The target was an RNA polymerase sigma-70 factor of the ECF subfamily from Ekhidna, possibly represented here by a single domain. Its binding site was largely helical, with hydrophobic side chains lying among charged ones, and the binder was a nanobody (VHH).

Target sequence: MSHNLYHKEILPASDGMYRYALSIVREPETAKDIVQDCLTKIWSIRKDLDKVEKVNAWAFRIVRNRCIEILRRNRYADLDEKVVNMRHSDPVEEQAITNDFMSLMRKVLKELPVKQQEVFHLREVEDMSYQDIAETCGLTESDVKVNIHRARKKVKEAMQKIDAYGIAN

Starting nanobody: EVQLVESGGGLVQAGGSLRLSCAASGFFFGMNILGWYRQAPGKQRVVVASITSVGITNYANSVKGRFTISRDNAKNTVYLQMNSLKPEDTAVYYCAREPPFYPPNKISWGQGTQVTVSS

Here is the predicted structure of the unmutated complex.
């Protein structure tokens, strides 16, 4: 019943919840804590999961709301401290692809406006529909579509610049 | 919504060649890492070749010099040219894409295309 839906729908989404949290808060331990808090909260209400229409998008909205709350606290802390470092200095996982390429792509995303970063991640990384992204972020589908288009353009331009730099050097 | 559709598989004699194609839709093709994986009967799915958005390629040792991965961003298509095929290359070949941003990577798969190399 409700226990089955948690294991069937929520736990398999935990990697995506982590990636999304990490994309927002930019700090692995903070993102991990957020996801654990969200998973614990959802577990506590697991008996009502069958009443949730879009469980995956709903779970991502919970993660989003928690990330925003944490960023508000950190923003105040940043005013008191010069806390900048989103040092993900060591990659958590070994990949067939070089760590330098992954780091470069993350830097390209950081230069986007926050709204564009968010909708781009949900679309391009998590494969969410425009409708589900709109529901997760509290935006219209039209707004999501426009911002994804703008983000794609900026990413394409940044990648062309990187390729040209590599050739010139 | 993400779709990866492989084609070009089939039966070929050892020493022969095949060219696999993968048509992609539903995502921003140009920034994704594309790859080909294969799965032989009773074996795990393993990487064969990958290509980054800036054209950096990587190959499994067993296929170096024989296989070539390429991409056409204008056509949203990734290719695997397979030359000097051997019976041990017999497998289902899968097109894959992964966004290059945050771990753990989410790999999206195609349906696969069978390649059979007869001796």
């Amino acid at each position: 019943m409700s226990h089955n839906l948690y294991h069937k729908e929520i736990l398999p989404a935990s990697d995506g919840m982590y990636r999304y949290a990490l994309s927002i808060v930019r700090e692995p331990e903070t993102a991990k804590d957020i996801v654990q808090d969200c998973l614990t909260k959802i577990w506590s209400i697991r008996k009502d999961l069958d009443k949730v229409e879009k469980v995956n998008a709903w779970a991502f909205r919970i993660v989003r709301n928690r990330c925003i709350e944490i960023l508000r606290r950190n923003r105040y802390a940043d005013l008191d401290e010069k806390v900048v470092n989103m040092r993900h200095s060591d990659p958590v996982e070994e990949q067939a692809i070089t760590n330098d390429f992954m780091s470069l792509m993350r830097k390209v995303l950081k230069e986007l406006p926050v709204k564009q970063q968010e909708v781009f991640h949900l679309r391009e990384v998590e494969d969410m529909s425009y409708q589900d992204i709109a529901e997760t972020c509290g935006l219209t589908e039209s707004d999501v579509k426009v911002n994804i288009h703008r983000a794609r353009k900026k990413v394409k331009e940044a990648m062309q610049k990187i390729d040209a730099y590599g050739i010139a050097n | 919504e993400v779709q990866l559709v492989e084609s070009g598989g089939g039966l070929v004699q050892a020493g022969g060649s095949l060219r696999l194609s993968c048509a992609a839709s539903g995502f921003f093709f140009g920034m994704n890492i594309l790859g080909w994986y294969r799965q032989a009967p009773g074996k795990q799915r393993v990487v064969v070749a990958s290509i980054t958005s800036v054209g950096i390629t990587n190959y499994a040792n067993s296929v170096k010099g024989r296989f070539t991965i390429s991409r056409d961003n204008a056509k949203n298509t990734v290719y695997l040219q397979m030359n000097s095929l051997k019976p041990e290359d017999t497998a289902v070949y899968y097109c894959a894409r992964e966004p290059p941003f945050y771990p753990p990577n989410k790999i999206s798969w195609g349906q696969g295309t069978q390649v059979t190399v007869s001796s």

All structures and outcomes were computed, and none was confirmed by experiment. Residues are numbered sequentially along each chain, without an antibody numbering scheme, and every substitution was in the nanobody.

At the start, nanobody CDR1 lay against target F120, E124 and the helix bearing R152 to M159, while CDR2 met target F101. CDR3 reached from target M105 and L109 to the helix carrying R19 and L22, and formed salt bridges with target D127.

The first round, I33→Y in CDR1, reduced predicted binding. The isoleucine had rested on target F101, whereas the tyrosine lay against target R87 and T98. Nanobody T52 and P100 also lost touch with target F101, so the larger ring probably disturbed the packing around that phenylalanine. The starting sequence remained the working design.

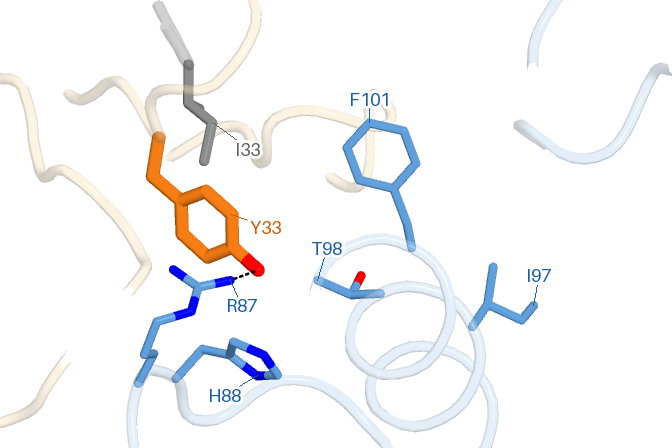
I33→Y near target R87, T98 and F101, with the old side chain in gray, the new one in orange and target residues in blue. Only one of the repeated predictions is pictured each time, with dashes for its possible hydrogen bonds; the description keeps to bonds found in a majority of the models.

S53→P in CDR2 improved predicted binding. The serine had only grazed target F101 and M159, and the proline packed against both. Its nonpolar ring presumably suited these hydrophobic partners better than a hydroxyl did. Although nanobody V2 left target D127 and nanobody R97 lost a hydrogen bond to the backbone of target E124, P53 entered the working design.

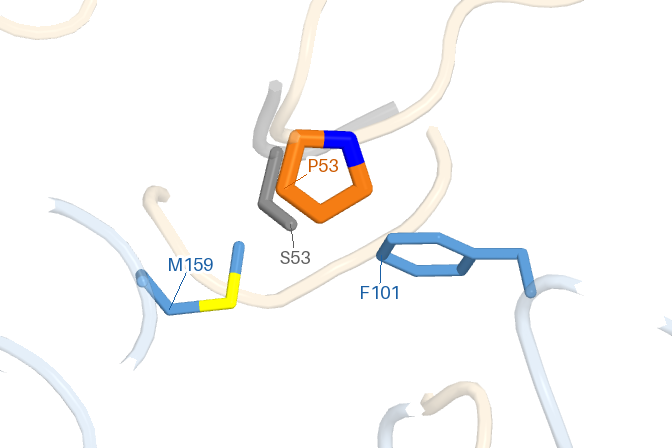
S53→P beside target F101 and M159.

Y102→D in CDR3 brought a large predicted loss. The tyrosine had been nestled among target R19, L22, S23, R106 and H121. The variant could not be placed reliably, so its contacts were unknown. Despite the nearby arginines, a short carboxylate was apparently no replacement for a broad aromatic surface.

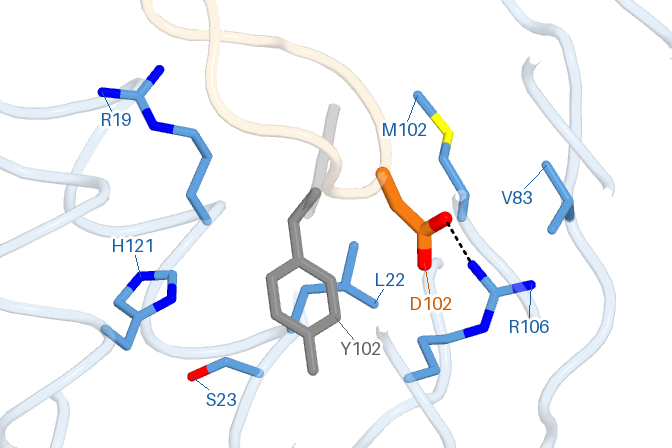
Y102→D with target R19, L22, S23, R106 and H121.

With P99→S in CDR3, predicted binding was essentially unchanged. The serine kept little of the proline's contact with target V125, and the nanobody shifted. Among other changes, its G26 backbone gained a hydrogen bond to target R123, while its P53 left target M159. Gains and losses may have cancelled, and the working design kept P99.

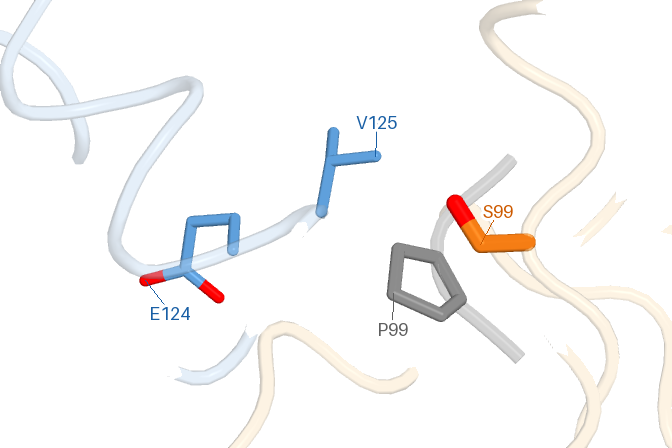
P99→S next to target E124 and V125.

N105→Y, further along CDR3, was predicted to be tolerated. The asparagine had only brushed target R19 and M102. The tyrosine settled against that methionine, but nanobody K106 lost its packing on target R19. The added bulk brought no net benefit and was not carried forward.

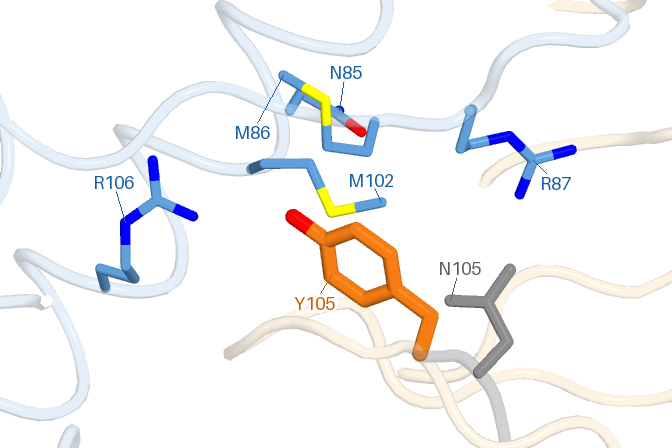
N105→Y near target M86, R87, M102 and R106.

The next round combined F101→Y and Y102→W in CDR3, and ranked lower. Nanobody Y101 retained the phenylalanine's contacts with target M105, L109, F120 and V125, and W102 kept the tyrosine's partners while adding target R26. Elsewhere, nanobody M31 left target E124 and nanobody P53 left target M159. The larger rings may have unsettled neighbouring loops, but neither could be blamed individually.

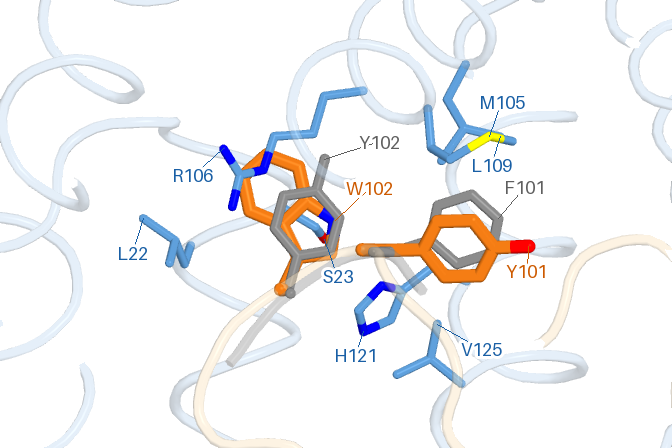
F101→Y and Y102→W among target L22, M105, R106, L109, H121 and V125.

R97→H, at the base of CDR3, sharply reduced predicted binding. The arginine had formed a salt bridge with target D127, and no dependable arrangement of the complex emerged for the variant. Histidine is shorter and mostly uncharged at neutral pH, so it probably could not maintain that pairing.

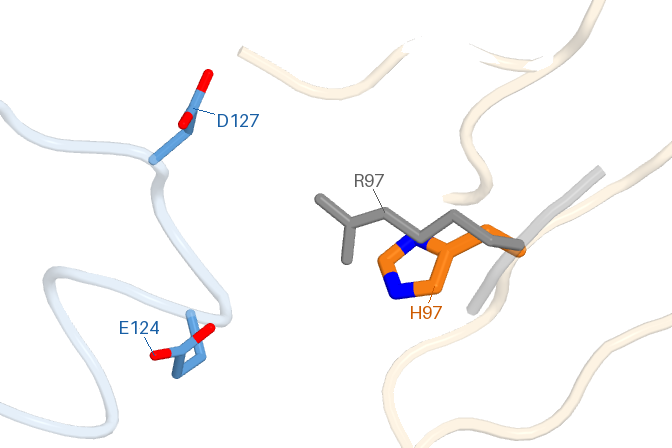
R97→H with target E124 and D127.

Together, P53→D and Y102→D were predicted to be severely damaging. Carboxylates replaced both the proline against target F101 and M159 and the tyrosine against target L22 and its neighbours, and the nanobody's position became uncertain. Y102→D had been very damaging alone, so this round said little about aspartate at position 53.

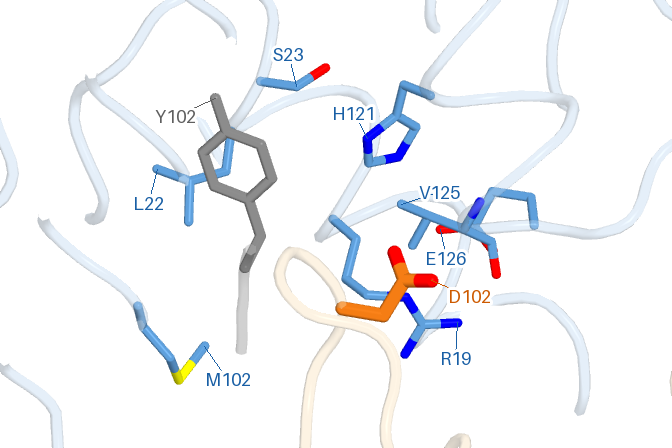
Y102→D near target R19, L22, S23 and H121, with the variant laid onto the earlier design's pose.

Pairing R97→T with Y102→D ranked far lower. This removed the arginine that bridged to target D127 along with the tyrosine's ring, and no convincing binding geometry was found. Since Y102→D could account for the result by itself, the cost of the threonine remained unknown.

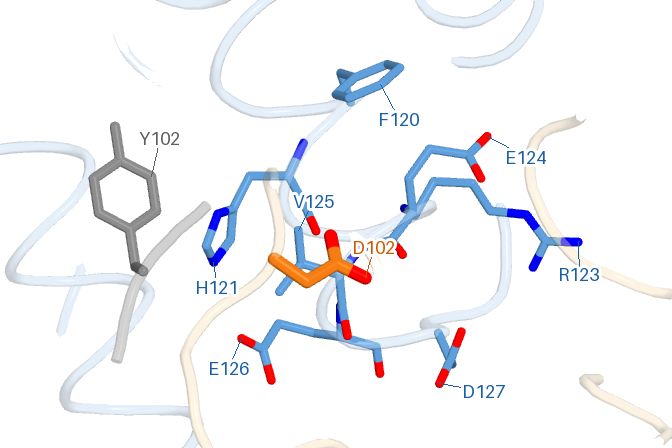
Y102→D with target H121, E124, V125 and D127, the variant superimposed on the earlier design's pose.

T52→F in CDR2 with P104→Q in CDR3 gave a large predicted loss. Nanobody F52 stayed on target F101 and added target T98. Nanobody Q104 kept its contact with target Y18 and its backbone hydrogen bond to target R19, but lost target D15. These modest changes did not explain so large a drop. Lost proline rigidity or crowding in CDR2 might have contributed, but the substitutions were never separated.

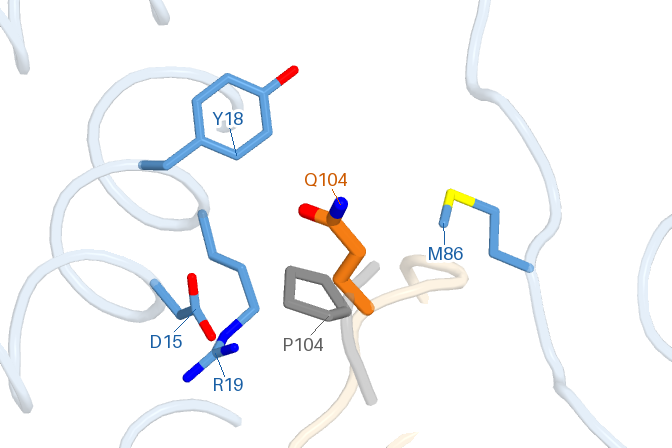
P104→Q beside target D15, Y18, R19 and M86.

F101→L in CDR3 was predicted to be advantageous and joined the working design. The leucine kept the packing on target L109 and V125 and the backbone hydrogen bond to target R106, while exchanging target M105 and F120 for M102. The nanobody shifted, bringing its M31 onto target M105, its F28 onto target M159 and its G26 backbone into a hydrogen bond with target R152, at the expense of some other contacts. A smaller hydrophobic side chain may have let the loops seat more comfortably.

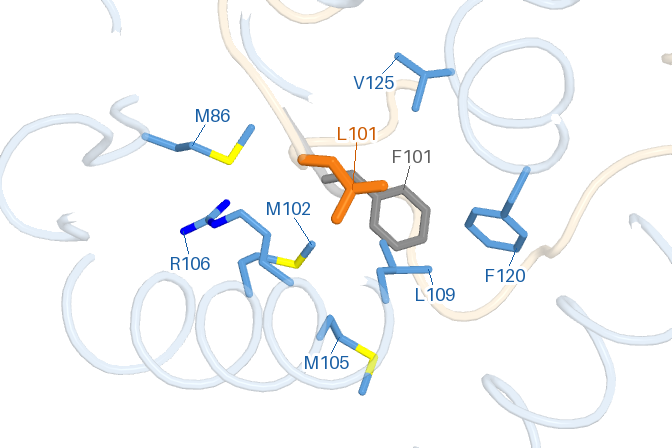
F101→L among target M102, M105, R106, L109, F120 and V125.

On this background, Y102→Q greatly reduced predicted binding. The tyrosine had still occupied its place among target R19, L22, S23, R106 and H121, and the variant had no trustworthy placement. Because glutamine is neutral, the earlier loss with aspartate was unlikely to reflect charge alone. The missing ring was the simpler explanation for both.

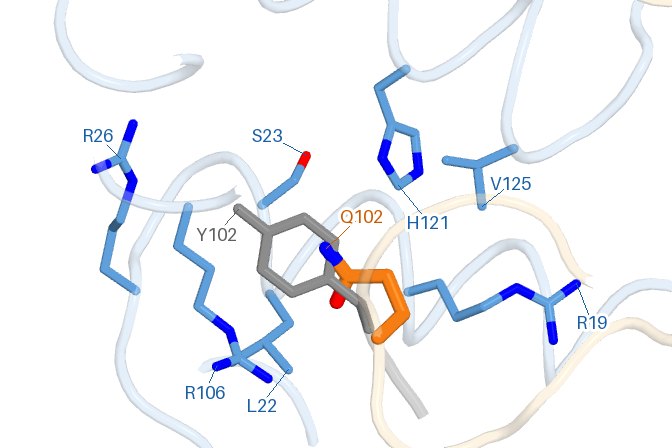
Y102→Q with target R19, L22, S23, R106 and H121.

S108→N, at the end of CDR3, ranked lower. The serine had hydrogen bonded to target D127, which the asparagine scarcely reached. The nanobody also moved, and its G26 lost the hydrogen bond to target R152. The small hydroxyl seemed to fit a geometry that the amide could not reproduce.

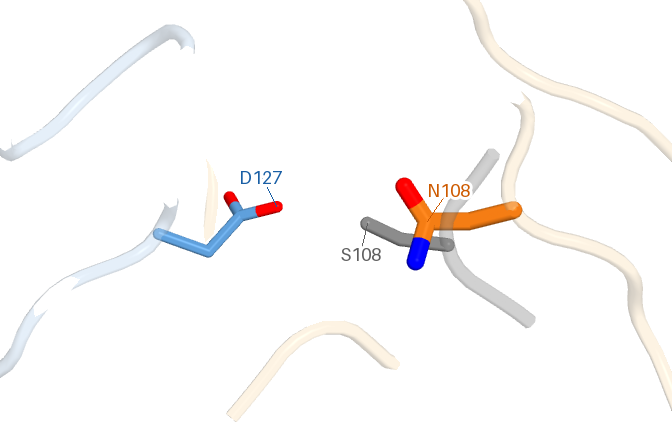
S108→N beside target D127.

V54→H in CDR2 produced a predicted loss. The valine had packed against target I97, T98 and F101, and the histidine kept only F101 of these while reaching target A168. Nanobody I56 also left target I97, and nanobody M31 left target M105 and V155. A compact aliphatic group was probably the better match for this mostly nonpolar helical face.

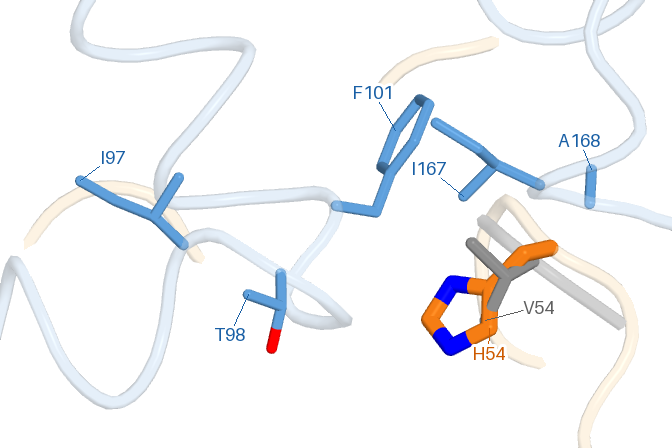
V54→H near target I97, T98, F101 and A168.

F28→M in CDR1 with P99→N in CDR3 improved predicted binding, and both were carried forward. The methionine retained target V155 and K156 and the backbone hydrogen bond to target E124, and traded target M159 for packing on F120, E124 and R152. The asparagine stayed against target V125 and added a hydrogen bond to the backbone of target E124. Methionine's flexibility, the new polar contact or both could have supplied the gain.

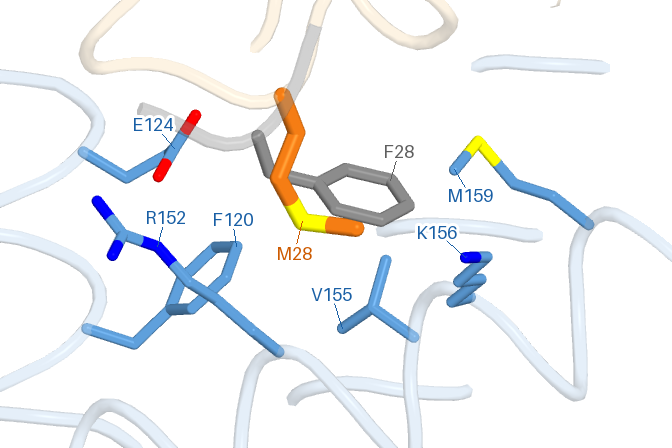
F28→M among target F120, E124, R152, V155, K156 and M159.

M28→K was predicted to be highly damaging. Of the methionine's partners, the lysine kept only target R152. The nanobody shifted, breaking the hydrogen bonds from its T52 to target T98 and its N99 to target E124. Lysine is also long and flexible, so the likely problem was its charge, beside hydrophobic target F120 and V155 and basic R152 and K156.

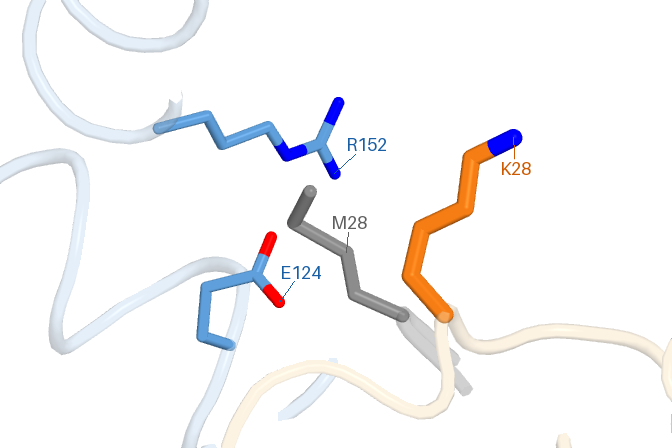
M28→K with target E124 and R152, the old binder laid onto the new pose.

N105→Q left predicted binding about the same and was not kept. The asparagine had skimmed target R19 and R87, and the glutamine skimmed only R19. Nanobody K106 exchanged a hydrogen bond to the backbone of target E126 for packing on that residue. Taken with the tyrosine variant, this suggested that position 105 was peripheral.

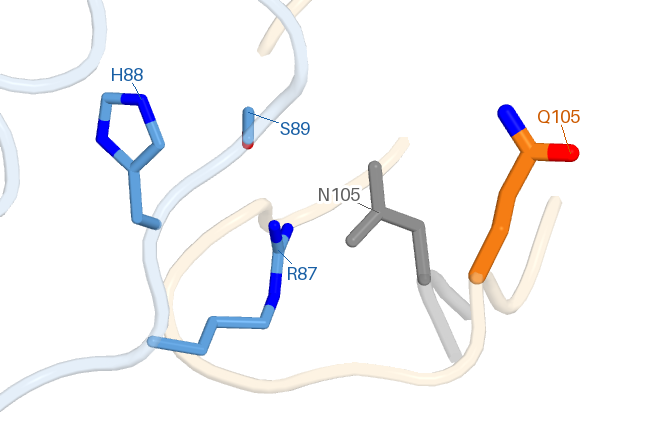
N105→Q near target R87, H88 and S89.

The best design of the series carried F28→M, S53→P, P99→N and F101→L. It ranked far higher than the start, and its interface was predicted with confidence.

Final nanobody: EVQLVESGGGLVQAGGSLRLSCAASGFMFGMNILGWYRQAPGKQRVVVASITPVGITNYANSVKGRFTISRDNAKNTVYLQMNSLKPEDTAVYYCARENPLYPPNKISWGQGTQVTVSS

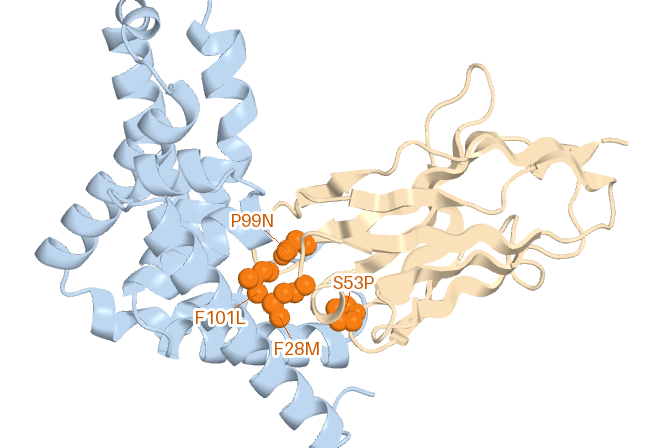
The whole final complex, with the target in pale blue, the nanobody in pale orange and side chains that differ from the start as orange spheres.

The predictions favored a binder anchored by CDR3, with tyrosine at 102 among target R19, L22, S23, R106 and H121, and leucine in preference to phenylalanine at 101, against target M102, L109 and V125. Target D127 was best served by arginine at binder position 97 and serine at 108, alongside a salt bridge from binder K106, which was never varied. In CDR2, compact nonpolar residues, proline at 53 and valine at 54, suited the surface around target F101. Binder methionine 28, against target F120 and V155, and asparagine 99, bonded to the backbone of target E124, were favored as a pair.

The predictions argued most strongly against a nonaromatic polar residue at binder position 102, histidine at 97 and lysine at 28, and also against tyrosine at 33 and histidine at 54. Enlarging both rings at 101 and 102, or combining T52→F with P104→Q, was unfavorable, though the individual costs were unresolved. Position 105 accepted both replacements tried, with no predicted benefit from either.